# A nanobody against bacterial ACR

The target, ACR: MKLINITNGAVLANMVQIADDFKTRLKGLIGRGGLKSDEALIIRPCKSVHTCFMRFPIDVIFLNEDLYILRIIENIQPYRFSPIVAGSRMVIEMPAGRLAATLTGVGHRIKLL

The starting nanobody, numbered sequentially along its chain: QVQLQESGGGLVQAGGSLRLSCAASGRTLSTYSAGWFRQAPGKEREFVATITDNGDSTYYTDSVKGRFTISRDNAKNTVYLQMNSLKPDDTAVYYCAARIRPSYSSIYSDQVFYWGQGTQVTVSS

Backbone model:
Amino acid sequence: MKLINITNGAVLANMVQIADDFKTRLKGLIGRGGLKSDEALIIRPCKSVHTCFMRFPIDVIFLNEDLYILRIIENIQPYRFSPIVAGSRMVIEMPAGRLAATLTGVGHRIKLL
Amino acid sequence: QVQLQESGGGLVQAGGSLRLSCAASGRTLSTYSAGWFRQAPGKEREFVATITDNGDSTYYTDSVKGRFTISRDNAKNTVYLQMNSLKPDDTAVYYCAARIRPSYSSIYSDQVFYWGQGTQVTVSS
Repeated sequence: MKLINITNGAVLANMVQIADDFKTRLKGLIGRGGLKSDEALIIRPCKSVHTCFMRFPIDVIFLNEDLYILRIIENIQPYRFSPIVAGSRMVIEMPAGRLAATLTGVGHRIKLL
Repeated sequence: QVQLQESGGGLVQAGGSLRLSCAASGRTLSTYSAGWFRQAPGKEREFVATITDNGDSTYYTDSVKGRFTISRDNAKNTVYLQMNSLKPDDTAVYYCAARIRPSYSSIYSDQVFYWGQGTQVTVSS
């Protein structure tokens, strides 16, 4: 499964995990030592994130139901909380720096393949 | 405003090499991530390579890995794409892009993007 920025054609991730049940959504990336450079976690439904008990920073995008990026938090450190993002239907978490490396920004559209 | 100017395109035989340059200029230059994208006639724009603002990470599409090298010279505000072992399938207009993060304290980040006009690369068999 791939995540693609269809606005610019860049590949965000080639290894995608989905957290769409209560247990996996609550756990997120807790207990992990990191993410591979092409790895992503989708959390859905989701309107806010926290990084409590995480051991590494991440990049986070908030997506509406049409998969447009509403908000971006880059390099969010462990033990932080986001505000609730109105209109967000899901969140994608990626290694810190991935959004810069793929030239991704607010208003871009994502596709799962 | 930032202006991006690509150069170095042209006609080359298969197996040959070209080096593309993307010079950034403007009154408000800051650190920026950059990349190369390409578009062949009748096809969608395709990611080729990107480089982080300090040059410590590079990413390539699979079809160019081992053949293309992206690099940068921040003293000159220039990003390069060295293209070796060129194939006819590499024929496209190559575009440079820059992603500039405005410096403002916020948990959210907003980005400003700039694109060049493109430079033609044609690889003949």

All structures and binding outcomes here were predicted by computer, and none was measured.

## CDR3 and the target strand around Glu74

Round 1 made three CDR3 replacements: p.Ile100Leu, p.Pro102Ser and p.Phe113Val. Ile100 and Pro102 had no persistent target contacts, while Phe113 lay against target Leu103, Thr104, Gly105 and His108. Predicted affinity increased greatly, and this became the running best. The pose shifted, Ser102 packed against target Ile72 and hydrogen-bonded to Glu74, and Leu100 grazed that glutamate. Val113 kept only the contacts with target Leu103 and His108. Serine offers a backbone NH and a hydroxyl that proline lacks, which may have helped, though the replacements were not tested separately.

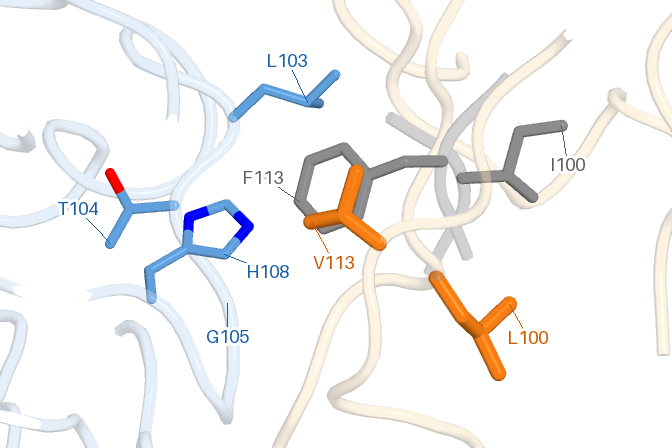
The replacements p.Phe113Val and p.Ile100Leu are shown with target Leu103, Thr104, Gly105 and His108, with old side chains gray, new ones orange and target residues blue. Only one of the repeated predictions is pictured each time, with dashes for its possible hydrogen bonds; some don't hold up in repeat predictions, and the text doesn't count them.

Round 2 stayed in CDR3 with p.Ala97Tyr, p.Ser102Trp and p.Tyr104Trp. Ala97 had brushed target Leu103, Ser102 had bonded to target Glu74, and Tyr104 had met target Arg71, Ile73, Ile76 and Arg80. The variant came out far behind in the prediction and was dropped. No reliable pose emerged, perhaps because three larger side chains crowded the loop against the target.

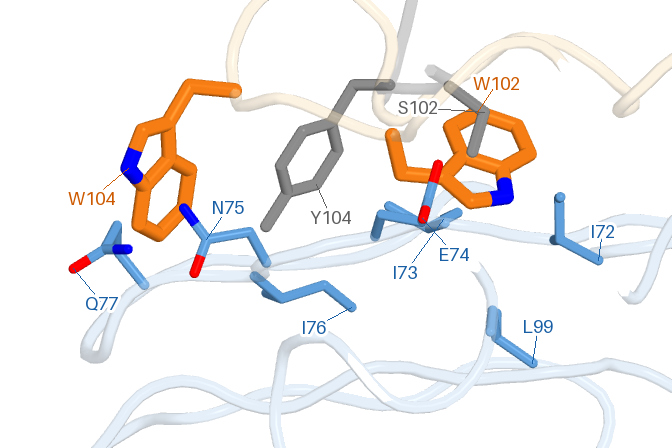
The replacements p.Tyr104Trp and p.Ser102Trp appear beside target residues Ile72 through Gln77.

## The target helix at Ala100 and Ala101

Round 3 paired p.Ser33His in CDR1 with p.Thr52Leu in CDR2. Ser33 had only skimmed target Ala100 and Leu103, and Thr52 had no lasting partner. The pair was computed to be favorable and was carried forward. Both new side chains rested on target Ala100. Alanine presents a small nonpolar surface, which the longer residues probably covered more fully.

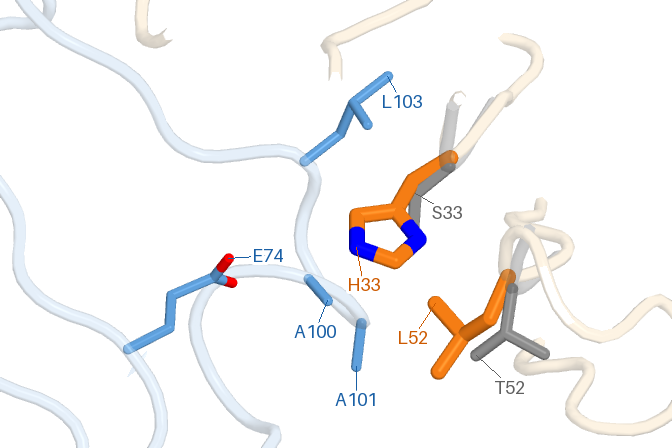
The replacements p.Ser33His and p.Thr52Leu are drawn with target Glu74, Ala100, Ala101 and Leu103.

Round 4 combined p.Thr50Asp in CDR2 with p.Arg101Lys and p.Ser102Arg in CDR3. Thr50 had packed against target Ala101 and hydrogen-bonded to its backbone. Arg101 had lightly touched target Glu74, and Ser102 had engaged both it and Ile72. The set was predicted to be severely damaging and was discarded. With no credible pose, the cause was uncertain, but aspartate normally cannot donate a side-chain hydrogen bond to a backbone carbonyl, and arginine may have been too long for position 102.

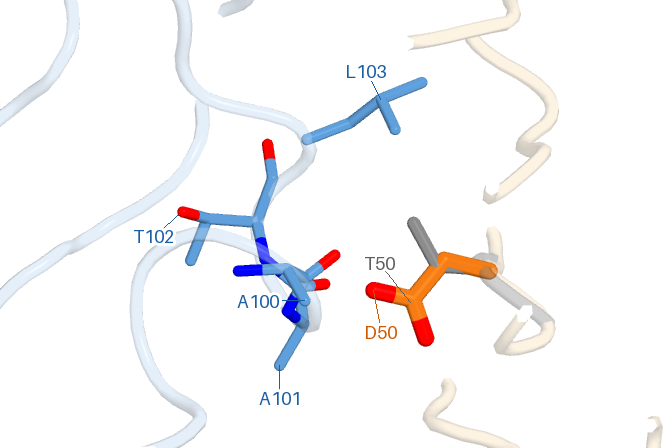
The replacement p.Thr50Asp is shown with target Ala100, Ala101, Thr102 and Leu103.

Round 5 tried p.Thr50Gly and, in CDR3, p.Tyr108Trp. Thr50 had held target Ala101, and Tyr108 had leaned on target Val106. Predicted affinity decreased, so the running best stood. Gly50 made no stable contact, while Trp108 settled against target Arg71 and Pro83. The new aromatic packing apparently did not compensate for the lost hold on the helix.

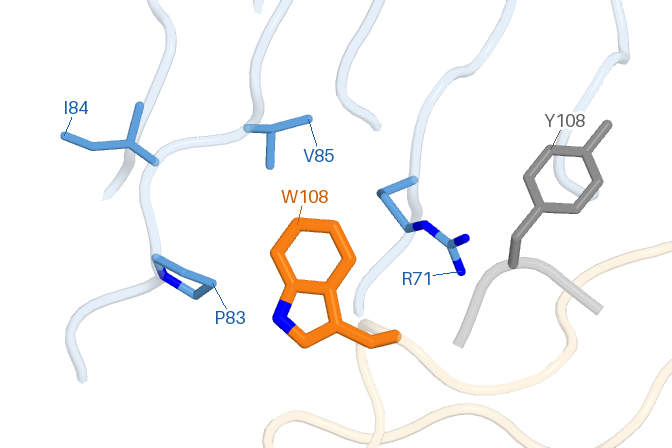
The replacement p.Tyr108Trp appears with target Arg71, Pro83, Ile84 and Val85.

Round 6 introduced p.Gly35Leu in CDR1, p.Tyr59His in CDR2 and p.Tyr108His. The old residues had respectively grazed target Leu103, covered Ala101 and touched Val106. This combination was computed to be strongly unfavorable and was not kept. The nanobody shifted: His59 moved to target Ala96 and Gly97, His108 lost contact, and framework Phe37, Arg45 and Phe47 gave up packing at target Asn8 and Ala10. Leu35 only skimmed the helix, though its added bulk may have displaced the binder.

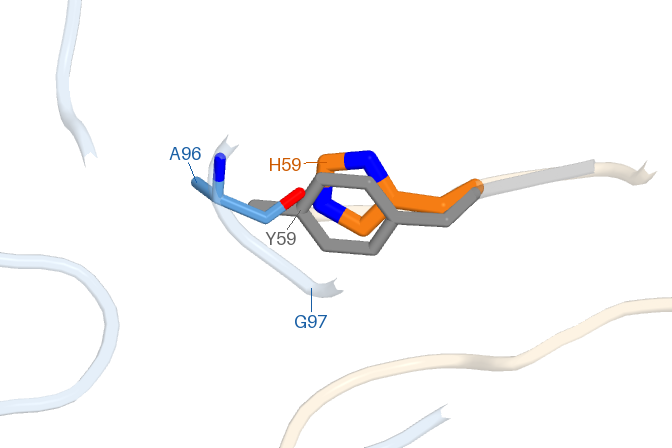
The replacement p.Tyr59His is drawn with target Ala96 and Gly97.

## The CDR3 loop and its CDR2 neighbors

Round 7 brought together p.Thr50Met, p.Ala97Trp and p.Ser102Arg, at positions that had contacted target Ala101, Leu103 (faintly) and the Ile72 and Glu74 pair, respectively. Predicted affinity fell sharply, and the variant was set aside. The complex could not be modelled with confidence. As in round 2, small residues near the target had become large ones, suggesting a shortage of room.

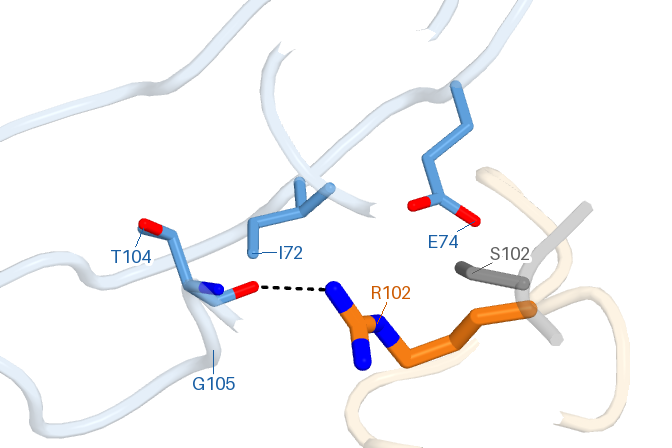
The replacement p.Ser102Arg is shown with target Ile72, Glu74, Thr104 and Gly105.

Round 8 made p.Asp53Ser in CDR2, with p.Tyr108Pro and p.Val112Arg in CDR3. Of the old residues, only Tyr108 had a consistent contact, with target Val106. The variant came out ahead in the prediction and became the running best. Ser53 and Pro108 stayed clear of the target, and Arg112 just reached Val106, so their own contacts explained little. However, binder Tyr104 gained a backbone-to-backbone hydrogen bond with target Glu74 and packing against Ile76. Ser102 traded its packing and backbone bond for a side-chain bond to the same glutamate. Proline may have favored this loop shape, but its effect was not isolated.

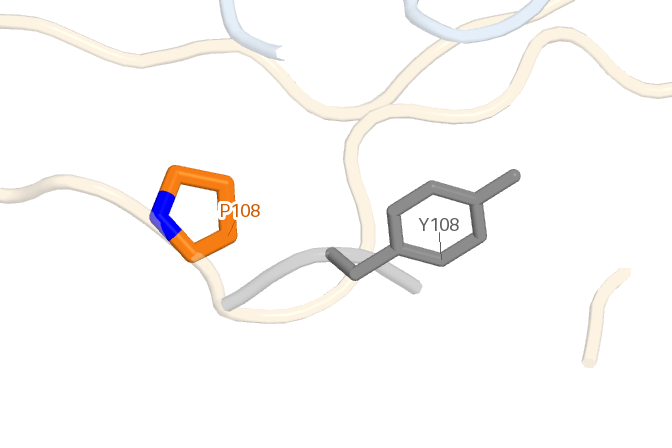
The replacement p.Tyr108Pro is shown with no target residue near enough to draw.

Round 9 tested p.Thr50Trp and p.Arg99Tyr. Thr50 had bonded to target Ala101. Arg99, in CDR3, had formed a salt bridge with target Glu74, packed against Ile72 and hydrogen-bonded to the Thr104 backbone. The prediction put this variant far behind, and it was abandoned. No dependable pose remained. Tyrosine cannot supply the positive charge, and tryptophan was probably too bulky beside the helix.

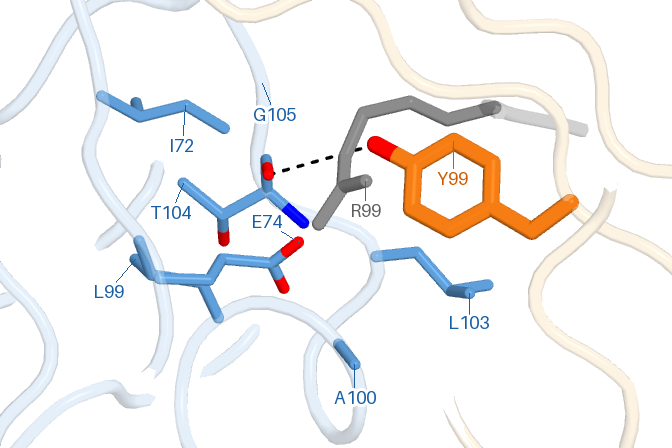
The replacement p.Arg99Tyr appears with target residues including Ile72, Glu74 and Thr104.

## The target surface from Ile72 to Phe81

Round 10 combined p.Leu52Thr with the CDR3 replacements p.Ile107Asp and p.Gln111Asn. Leu52 had covered target Ala100, and Ile107 target Ile73. Gln111 had packed against target Ile72 and Val106 and hydrogen-bonded to both backbones. The set was computed to be unfavorable and went no further. Thr52 only brushed the alanine, Asp107 left Ile73, and Asn111 lost the bond to Ile72. Aspartate suits a nonpolar partner poorly, and asparagine was probably too short to bond as glutamine had.

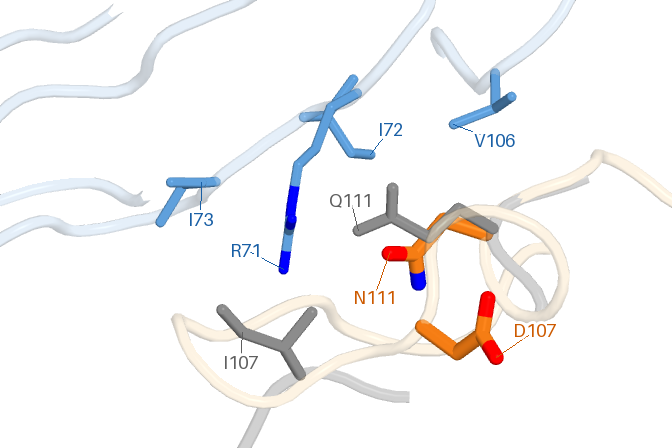
The replacements p.Gln111Asn and p.Ile107Asp are drawn with target Arg71, Ile72, Ile73 and Val106.

Round 11 made p.Arg99Lys and p.Tyr104Phe. Arg99 had linked target Ile72, Glu74 and Thr104. Tyr104 had nestled against target Ile73, Ile76 and Arg80 while bonding to the backbones of Glu74 and Phe81. Predicted affinity decreased, leaving the running best unchanged. Lys99 retained the salt bridge and the Thr104 bond but no longer covered Ile72. Phe104 kept its packing but lost the Phe81 bond. Charge and aromatic shape alone therefore seemed insufficient, although either replacement could have caused the decline.

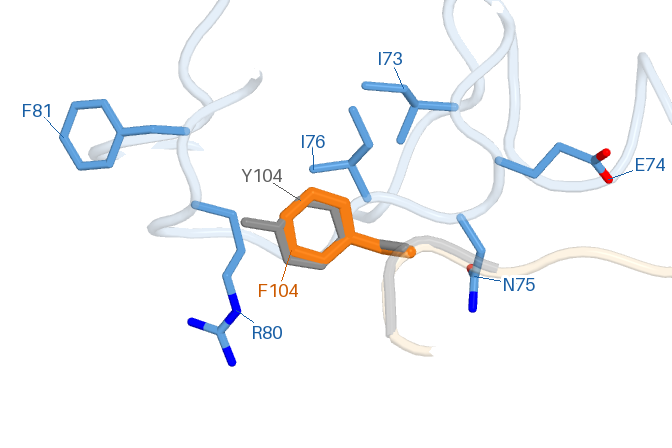
The replacement p.Tyr104Phe is shown with target residues including Ile73, Ile76, Arg80 and Phe81.

Round 12 joined p.His33Asn and the CDR3 replacement p.Ser106Asp to p.Gln111Asn. His33 had rested on target Ala100, Ser106 had no regular contact, and Gln111 had spanned target Ile72 and Val106. These replacements were predicted to be damaging and were not adopted. Asn33 barely reached the target, Asp106 made no contact, and Asn111 kept only its packing against Val106. Both variants with Asn111 had now lost the Ile72 hydrogen bond, again suggesting that length mattered.

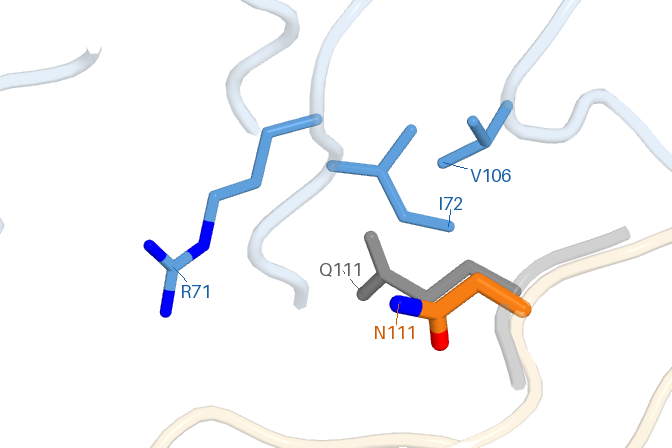
The replacement p.Gln111Asn appears with target Arg71, Ile72 and Val106.

## Between the target strand and the Leu103 loop

Round 13 paired p.Leu52Thr with p.Ser103Tyr in CDR3. Leu52 had lain on target Ala100, and Ser103 had glanced off target Glu74. The pair was predicted to be tolerated, with about the same affinity, and the running best was retained. Thr52 loosened the alanine contact, Tyr103 packed against the glutamate, and Ser102 lost its bond there. Either both replacements mattered little or their effects cancelled.

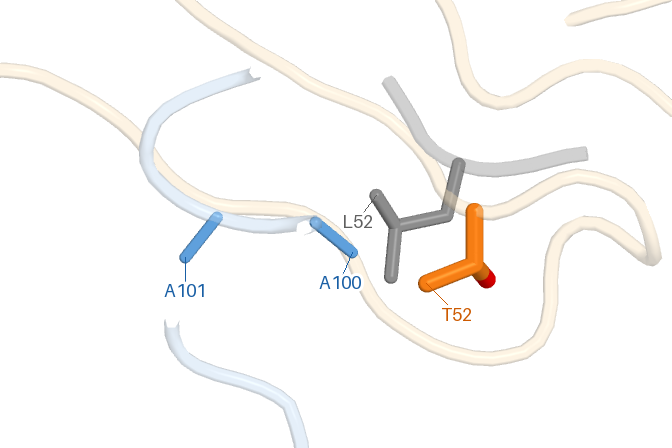
The replacement p.Leu52Thr is drawn with target Ala100 and Ala101.

Round 14 made p.Ala98Ser, p.Arg99Lys and p.Ser103Asp, all in CDR3. Ala98 and Ser103 had faint contacts with target Leu103 and Glu74, respectively, and Arg99 had bridged target Ile72, Glu74 and Thr104. The variant came out behind in the prediction and was dropped. Ser98 and Asp103 lost contact, Lys99 again kept the salt bridge without covering Ile72, and Tyr104 lost its backbone bond to target Glu74. Repulsion between Asp103 and that glutamate may have unsettled the loop.

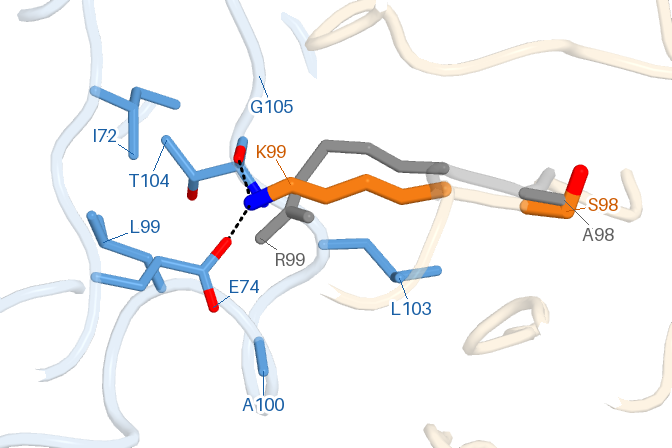
The replacements p.Arg99Lys and p.Ala98Ser are shown with target residues including Ile72, Glu74, Leu103 and Thr104.

Round 15 tried p.His33Val, p.Ile107Met and p.Val113Gln. His33 had packed against target Ala100, Ile107 against target Ile73, and Val113 against target Leu103 and His108. Predicted affinity dropped steeply, and none was kept. Val33 touched target Ala100 and Leu103, but Met107 disengaged, and Gln113 exchanged its packing for a hydrogen bond to the Leu103 backbone. Binder Tyr104 and Gln111 also lost their backbone-to-backbone bonds. The new polar contact was probably a poor substitute for nonpolar packing.

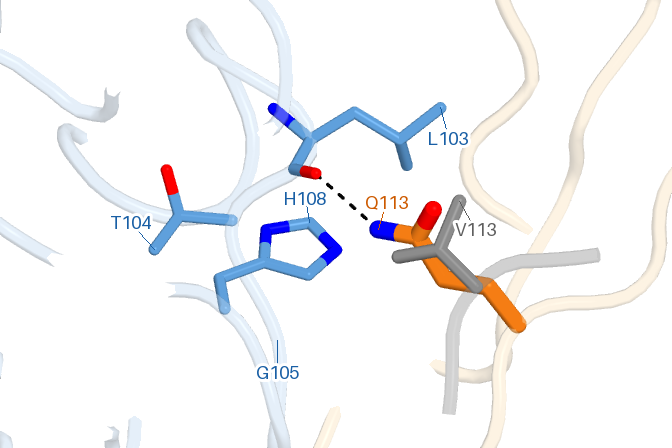
The replacement p.Val113Gln appears with target Leu103, Thr104, Gly105 and His108.

Round 16 combined p.Thr50Asn, p.Tyr104Asn and p.Arg112Leu. Thr50 had held target Ala101, Tyr104 had reached across target Ile73, Glu74, Ile76, Arg80 and Phe81, and Arg112 had grazed target Val106. The combination was computed to be unfavorable and was discarded. Asn50 bonded to the backbones of target Ala100 and Ala101, and Leu112 packed against Val106. Asn104, however, reached only target Ile73 and Glu74, and binder Ile107 and Val113 lost contacts. Losing the aromatic ring plausibly outweighed the gains.

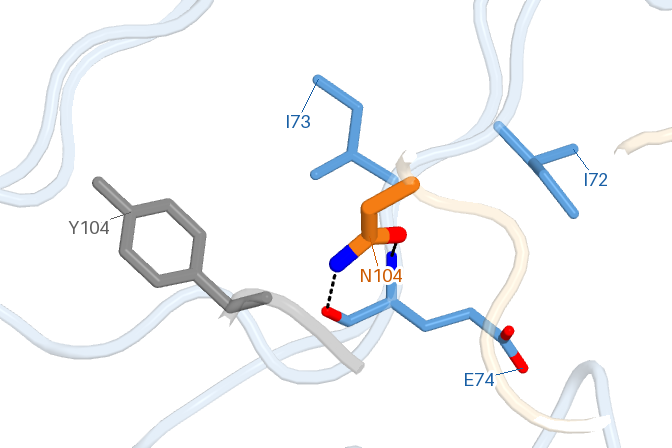
The replacement p.Tyr104Asn is drawn with target Ile72, Ile73 and Glu74.

## The whole interface

The best design overall came from round 8 and also carried the replacements from rounds 1 and 3. Its predicted affinity was far above that of the starting nanobody, and its interface was modelled with confidence.

Its sequence: QVQLQESGGGLVQAGGSLRLSCAASGRTLSTYHAGWFRQAPGKEREFVATILSNGDSTYYTDSVKGRFTISRDNAKNTVYLQMNSLKPDDTAVYYCAARLRSSYSSIPSDQRVYWGQGTQVTVSS

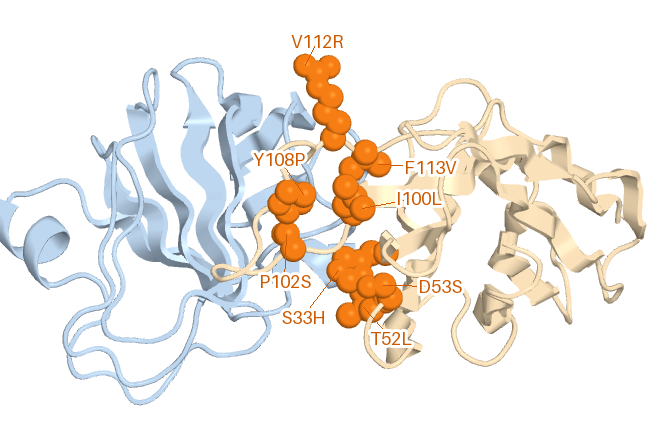
The whole final complex is shown with the target pale blue, the binder pale orange and the side chains that differ from the start as orange spheres.

Because replacements always came in groups, preferences at single positions remained inferences. Along the target strand from Ile72 to Glu74, the predictions favored a CDR3 that combined packing with hydrogen bonds to the backbone. Binder Arg99 supplied both positive charge and cover for target Ile72, Ser102 offered a small polar partner for Glu74, and Gln111 had the length to span Ile72 and Val106. Binder Tyr104 brought a ring for target Ile73, Ile76 and Arg80, and a hydroxyl for the Phe81 backbone.

On nonpolar surfaces, the predictions favored binder Ile107 against target Ile73 and a compact Val113 against Leu103 and His108. At the helix, they favored Thr50, small and able to hydrogen-bond to target Ala101, with Tyr59 alongside and His33 and, less clearly, Leu52 over Ala100. Framework Phe37, Arg45, Phe47 and Trp115 completed the interface around target Asn8, while position 108 needed no contact of its own.

The predictions argued against bulky residues at binder positions 35, 50, 97 and 102, aspartate at 50, 103 or 107, and glutamine at 113. Even conservative replacements of Arg99, Tyr104 or Gln111 appeared only in variants with lower predicted affinity.